# Reshaping an antibody against archaeal dCTP deaminase

Target, dCTP deaminase: MAVLNDREIEDRIRQGMLITGDYDIKLVTPNGYDVRADIIRVSDMEKKDAADIPSNSHFFISTMETINLPPDITAQIWIRSSYARKGIIGSFGFIDAGFRGQLTLSFYNSSGESLRISRGERVAQVVFLAMSSAAERDYSSRSGKYQNSSGIKLS

Starting antibody Fv, numbered sequentially along each chain: VH: EVQLVESGGGLVQPGGSLRLSCATSGYTFTKHTIHWMRQAPGKGLEWVAGINPKSGFTSHNQRFMDRFTISVDKSTSTAYMQMNSLRAEDTAVYYCARYNSYERGRYIFALDVWGQGTLVTVSS VL: DIQMTQSPSSLSASVGDRVTITCRASQDIGIYLNWYQQKPGKAPKLLIYYAKDLQSGVPSRFSGSGSGTDYTLTISSLQPEDFATYYCQQNYRLPWTFGQGTKVEIK

Predicted structure:
């Protein structure tokens, strides 16, 4: 498997794959794309502008961007180092080939302090990996549970 | 020599269907995406859809909704566009073209080779 | 969708004239702007890609310039085979869109 570089990511985005919807090409990194917070869910309440995350609390963030993976590309999600240094833990799944939808990112504030997160803030990097060959049956033809997700999807 | 040749156009009644073909030669079929454009008589060009033959990934102009679907046959190096529920306003010459992203150390990002087109006429 | 507006819609010129065609995008598309030539009854032919780069086999009298939202195609000395319709096209964001065309006619 090979990680896509910035040129390869941009070319695919311009052809309608990897990321669609509310994206900004300037968020492409040397080897990924920085996704931004849209809706923040903490203490069973959704916040649309900003949220204060209490210490020792789970929270969820939906992304402004929509993922749109072809059958031969999969993706990983990596927490930003600034969040990790503050004691924020990311609990992210692997993004299956063929997945389309906004992401729901799961975090835990393990620090002793409250954390403020605002809409539009970069919260994670998505790294795209070329598979050795296309999936025979991709995400939509297998489980497909979160296919076409928008907003925060927990079930 | 890189060539794309469209076929399958013709006269069809409103509500009918046609399948267009784009036969390719002179290059490695799976290395380039293929796109369909159309041009109504006396009018400009409009992008319809594209397909990556390697992955099967497709993109569509939402203006056409789900009426047009595209596919490939790797064994014959041919792309197809199935057109359903045709309307009079779909009357046009339909072109397929090869998209070239990168060649010999240079970024291109353009439709560098086009077929000669096939005419679709939708009328009563 | 990104709107592409060409100017003029048509022009008349003589062999040897310098011809300038402009294209304006409704938003910043950087250098992701292509130019095509189309003769009556024929498929479009790529002339310029990446705003300014000349496609292989295209005569050097053709040149492109611009970035952001404003682009220009120039023919330095018009030849008989250059009477055609010219289209700009953005491939910055789907759906890819074309300008309405500029018809270059014999005066």

Every structure and effect on binding described here is computed rather than measured.

## Light L94V

Problem: Light L94, in CDR-L3, rests against target Q15 and G16. What happens with the shorter valine?

Solution: The model rates the variant far less likely to bind. It finds no reliable pose, so contacts cannot explain the drop. The starting antibody remains the working design.

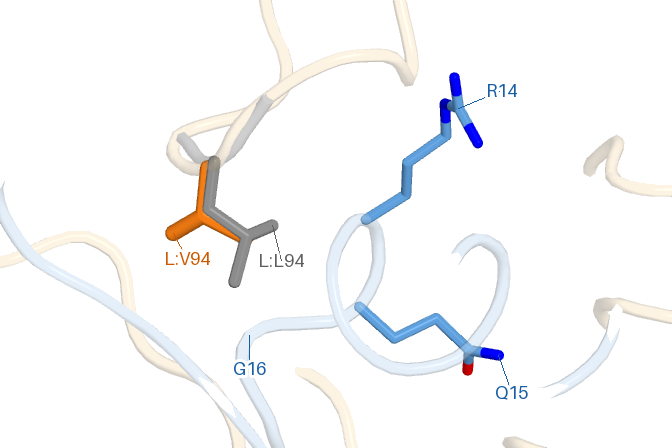
Light L94V is overlaid on the earlier pose near target R14, Q15 and G16, with the old side chain gray, the new one orange and target residues blue. Only one of the repeated predictions is pictured each time, with dashes for its possible hydrogen bonds; the text follows the consensus of the predictions, so the two can differ.

## Heavy N52E

Problem: Heavy N52, in CDR-H2, only grazes target M17. How does glutamate fare?

Solution: Binding becomes far more likely, by the model, and the swap is kept. Heavy E52 forms a salt bridge with target R12 and packs against M17. That pairing probably outweighs repulsion from nearby target D72. Heavy S55 and F109 also gain contacts with target P71 and R7, respectively.

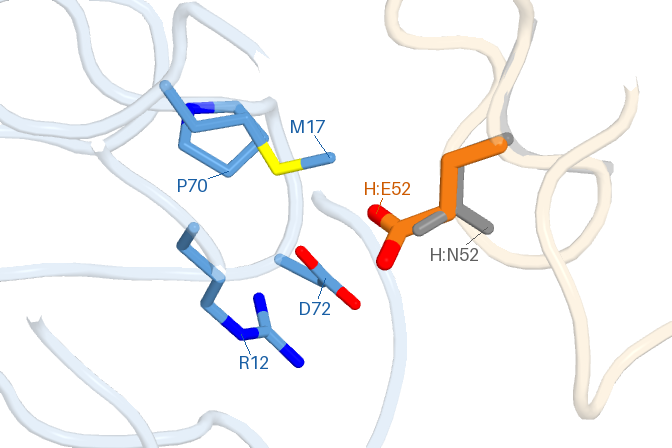
Heavy N52E is shown with target R12, M17, P70 and D72.

## Light Y92F + L94V

Problem: In CDR-L3, light Y92 touches target I25, and light L94 touches target Q15 and G16. What does trimming both do?

Solution: The pair is predicted more likely to bind, and both swaps join the working design. Each position keeps its partners. Heavy S59 gains a hydrogen bond to the target Q15 backbone, while heavy F57 leaves target G16. Valine's effect seems to depend on context, since heavy E52 and light F92 now accompany it.

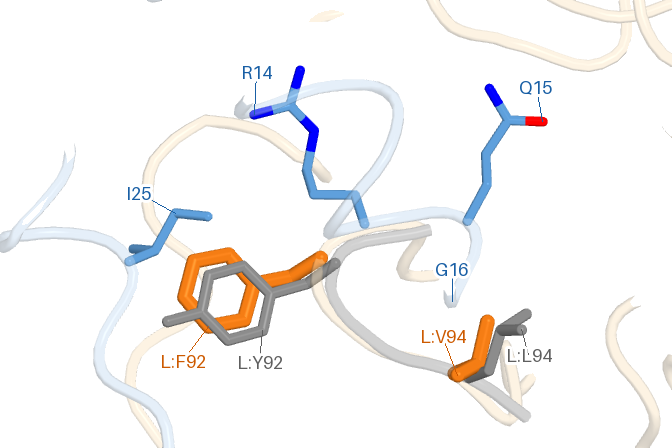
Light Y92F + L94V is shown with target R14, Q15, G16 and I25.

## Heavy E52N + heavy Y99L + light R93T

Problem: Heavy E52 pairs with target R12. Heavy Y99, in CDR-H3, hydrogen-bonds to target D11 and touches Q15. Light R93 bonds to the target G21 backbone and lies against Y23. What if all three change?

Solution: By the model, this variant is far less likely to bind, and it is dropped. In a different pose, heavy N52 hydrogen-bonds to target Y23, while heavy L99 and light T93 merely brush target Q15. Lost polar contacts probably matter, but no swap is isolated.

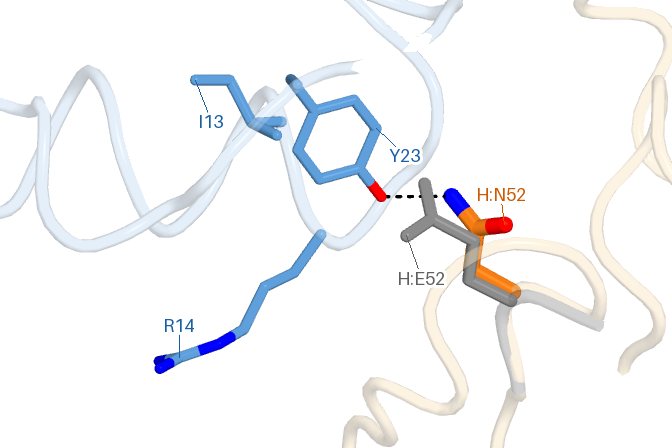
Heavy E52N is shown near target I13, R14 and Y23, with the old binder overlaid on the new pose.

## Heavy E52T

Problem: Heavy E52 bridges to target R12 and touches M17, but sits near acidic D72. How does neutral threonine compare?

Solution: The model finds binding far less likely, so glutamate stays. Threonine scarcely reaches target M17, the pose shifts, and contacts with target Q15 and R7 are lost. This step suggests that glutamate's reach and charge help anchor the complex.

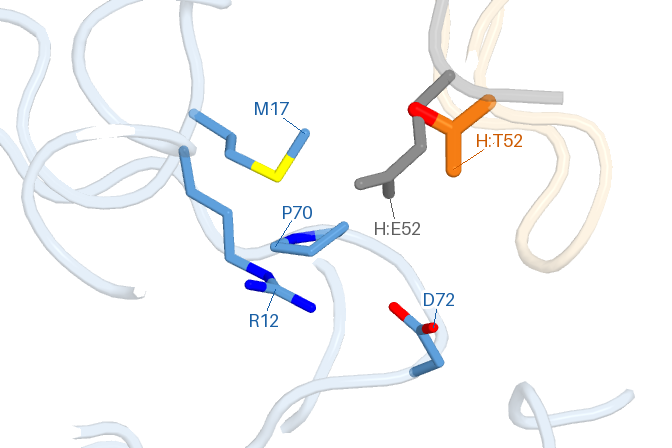
Heavy E52T is shown with target R12, M17, P70 and D72.

## Heavy T33F + E52N

Problem: Heavy T33, in CDR-H1, hydrogen-bonds to target Q15, and heavy E52 pairs with target R12. What do a ring and an amide do in their places?

Solution: They leave the antibody far less likely to bind in the model, and neither is kept. It docks differently, with heavy F33 against target R14, Q15 and G16, and heavy N52 lacking a stable partner. Losing the salt bridge could suffice, so phenylalanine's own effect is unclear.

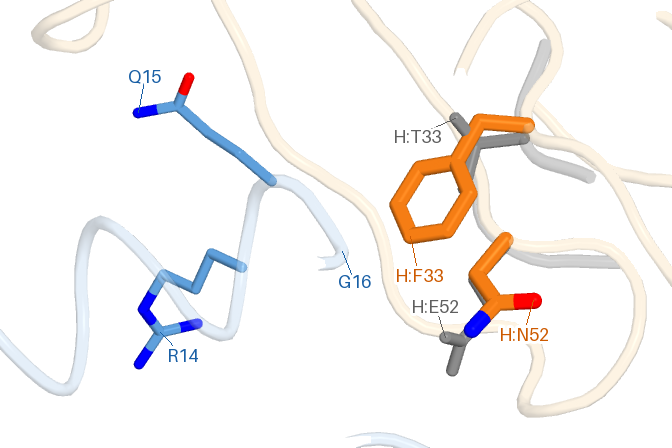
Heavy T33F + E52N is shown near target R14, Q15 and G16, with the old binder overlaid on the new pose.

## Heavy S59Q + N100A

Problem: Heavy S59, in CDR-H2, hydrogen-bonds to the target Q15 backbone, and heavy N100, in CDR-H3, to target D11. What follows from lengthening one and shortening the other?

Solution: Predicted binding is far less likely, and the working design stands. The pose shifts and both bonds vanish. Heavy Q59 meets target R14, while heavy A100 holds no lasting contact. Either lost bond could contribute.

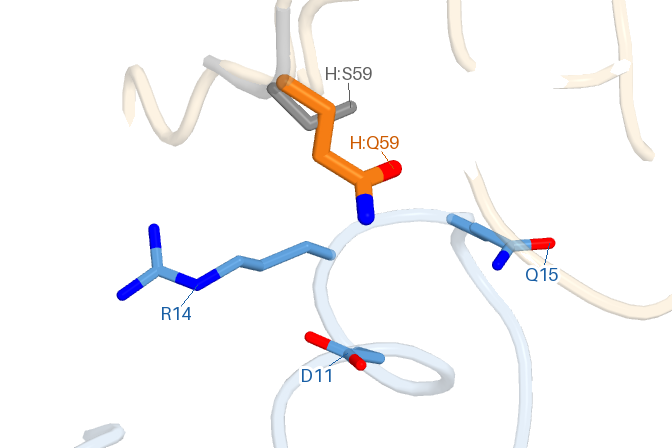
Heavy S59Q is shown near target D11, R14 and Q15, with the old binder overlaid on the new pose.

## Heavy T58A + light I31S + light D53N

Problem: These residues, in CDR-H2, CDR-L1 and CDR-L2, make no consistent contact with the target. Does swapping them matter?

Solution: The variant is more likely to bind, by the model, and all three swaps carry forward. None of the new residues engages the target steadily. Heavy Y99 gains packing against target D11, and heavy F109 loses target R7, but these contacts do not clearly explain the gain.

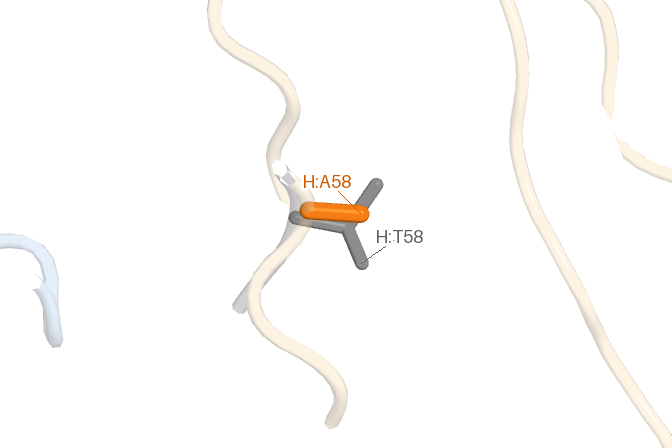
Heavy T58A is shown, with no target residue close enough to draw.

## Heavy F109E

Problem: Heavy F109, in CDR-H3, lies against D11 in a target helix. How does an acidic side chain fare here?

Solution: The model judges it less likely to bind, so phenylalanine remains. Heavy E109 forms salt bridges with target R7 and R14 but presses against negatively charged D11. Light-chain packing against target I25 and Y23 also disappears. Repulsion and lost packing plausibly outweigh the new bridges.

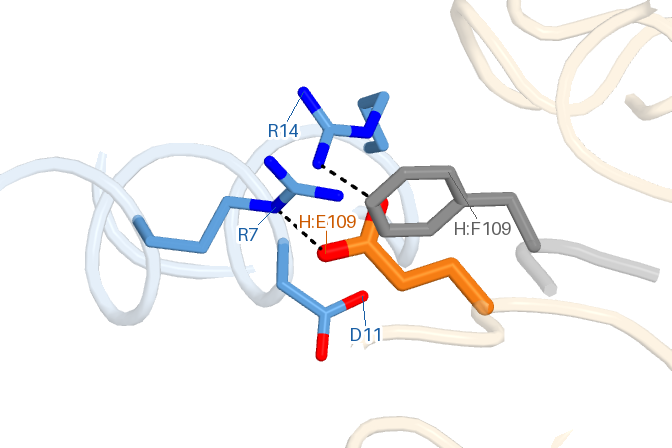
Heavy F109E is shown with target R7, D11 and R14.

## Heavy S101G + light F92L

Problem: Heavy S101, in CDR-H3, hydrogen-bonds to target D11, and light F92 rests on target I25. What if both shrink?

Solution: Binding is predicted to be less likely, and the pair is set aside. Heavy G101 hardly meets target D11, and light L92 only skims target R14 and Y23. New heavy-chain contacts elsewhere apparently fail to offset the lost hydroxyl, the lost ring, or both.

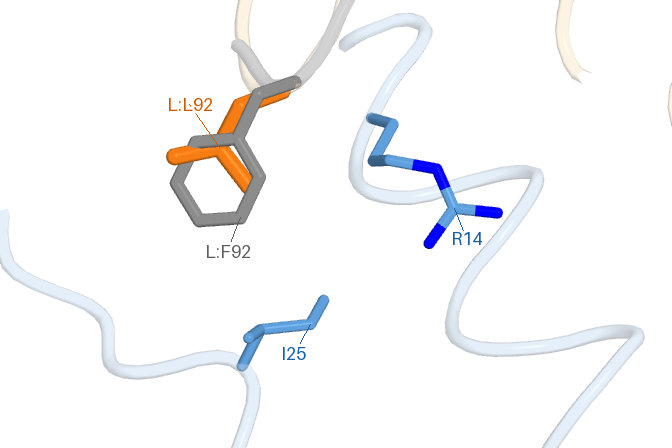
Light F92L is shown with target R14 and I25.

## Heavy Y107T

Problem: Heavy Y107, in CDR-H3, leans on target R7. What does threonine change?

Solution: The modelled likelihood of binding stays about the same, and the working design keeps tyrosine. Heavy T107 has no stable contact, but heavy Y102 now meets target R7, which may compensate.

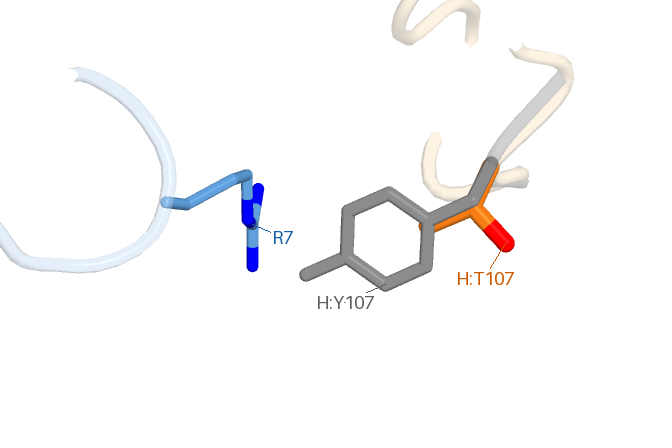
Heavy Y107T is shown with target R7.

## Heavy F57D

Problem: Heavy F57, in CDR-H2, covers target loop residues M17, N68, L69, P70 and P71. How does aspartate compare?

Solution: This step makes binding far less likely in the model and is discarded. The pose shifts, heavy D57 pairs with target R14, and heavy E52 loses its bridge to target R12. A small charged group probably cannot replace a ring on this largely nonpolar patch.

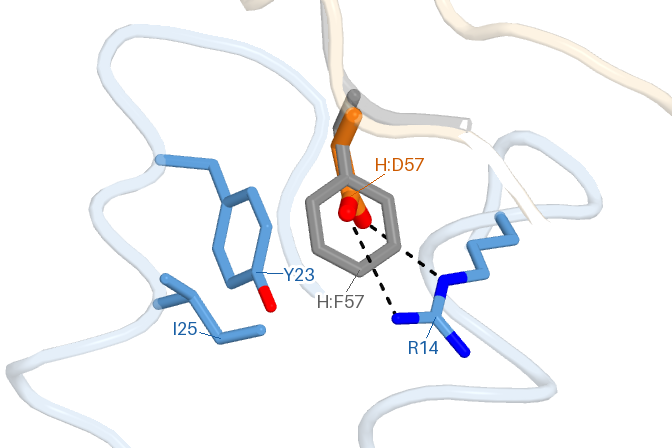
Heavy F57D is shown near target R14, Y23 and I25, with the old binder overlaid on the new pose.

## Light F92W

Problem: Light F92 touches target I25. What does a larger ring do?

Solution: By the model, the variant is about as likely to bind, so phenylalanine stays. Light W92 also rests on target I25, suggesting that the extra bulk fits but adds little.

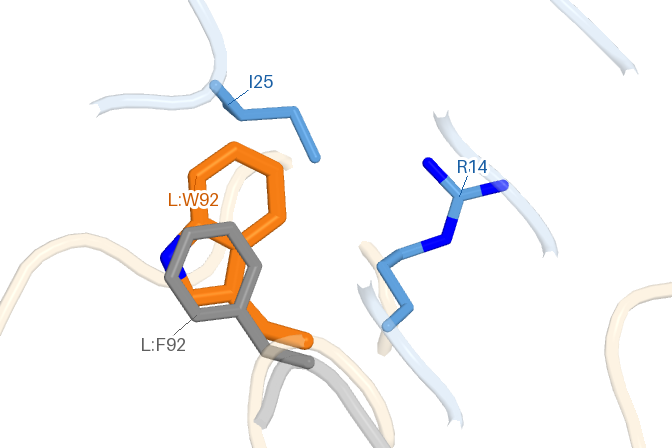
Light F92W is shown with target R14 and I25.

## Light Y32F

Problem: Light Y32, in CDR-L1, both hydrogen-bonds to and packs against target R14. What happens without its hydroxyl?

Solution: The predicted chance of binding is essentially unchanged, and the swap is not adopted. Light F32 loses the bond but still lies against target R14, so the hydroxyl appears dispensable.

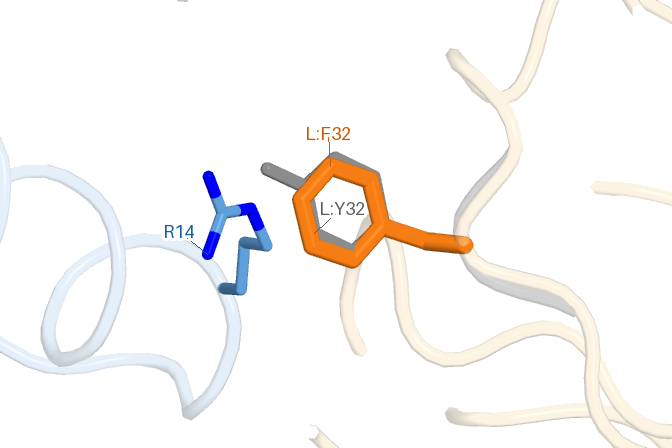
Light Y32F is shown with target R14.

## What this target wants

The best design carries heavy N52E + T58A and light I31S + D53N + Y92F + L94V. The model rates it far more likely to bind than the start and is confident in its interface.

Final design: VH: EVQLVESGGGLVQPGGSLRLSCATSGYTFTKHTIHWMRQAPGKGLEWVAGIEPKSGFASHNQRFMDRFTISVDKSTSTAYMQMNSLRAEDTAVYYCARYNSYERGRYIFALDVWGQGTLVTVSS VL: DIQMTQSPSSLSASVGDRVTITCRASQDIGSYLNWYQQKPGKAPKLLIYYAKNLQSGVPSRFSGSGSGTDYTLTISSLQPEDFATYYCQQNFRVPWTFGQGTKVEIK

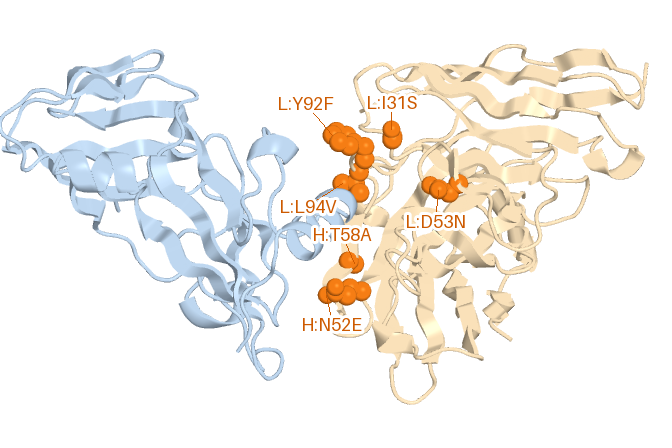
The final complex is shown with the target pale blue, the binder pale orange and side chains that differ from the start as orange spheres.

The predictions most clearly favor glutamate at heavy 52, reaching target R12, and phenylalanine at heavy 57, covering target M17 and the N68–P71 loop. Beside target D11, they prefer phenylalanine to an acid at heavy 109.

They also favor keeping hydrogen-bonding side chains at heavy 33 and 59, facing target Q15, and at heavy 99, 100 and 101, near target D11, although that evidence comes from combined swaps.

On the light chain, aromatic rings suit position 92 against target I25 and position 32 against target R14. Light R93, V94 and W96 complete the modelled interface, though valine is favored only alongside other swaps and light W96 is untested.

The predictions argue against removing the salt bridge to target R12, placing an acid against target D11, or trading broad nonpolar packing for a new charge pair.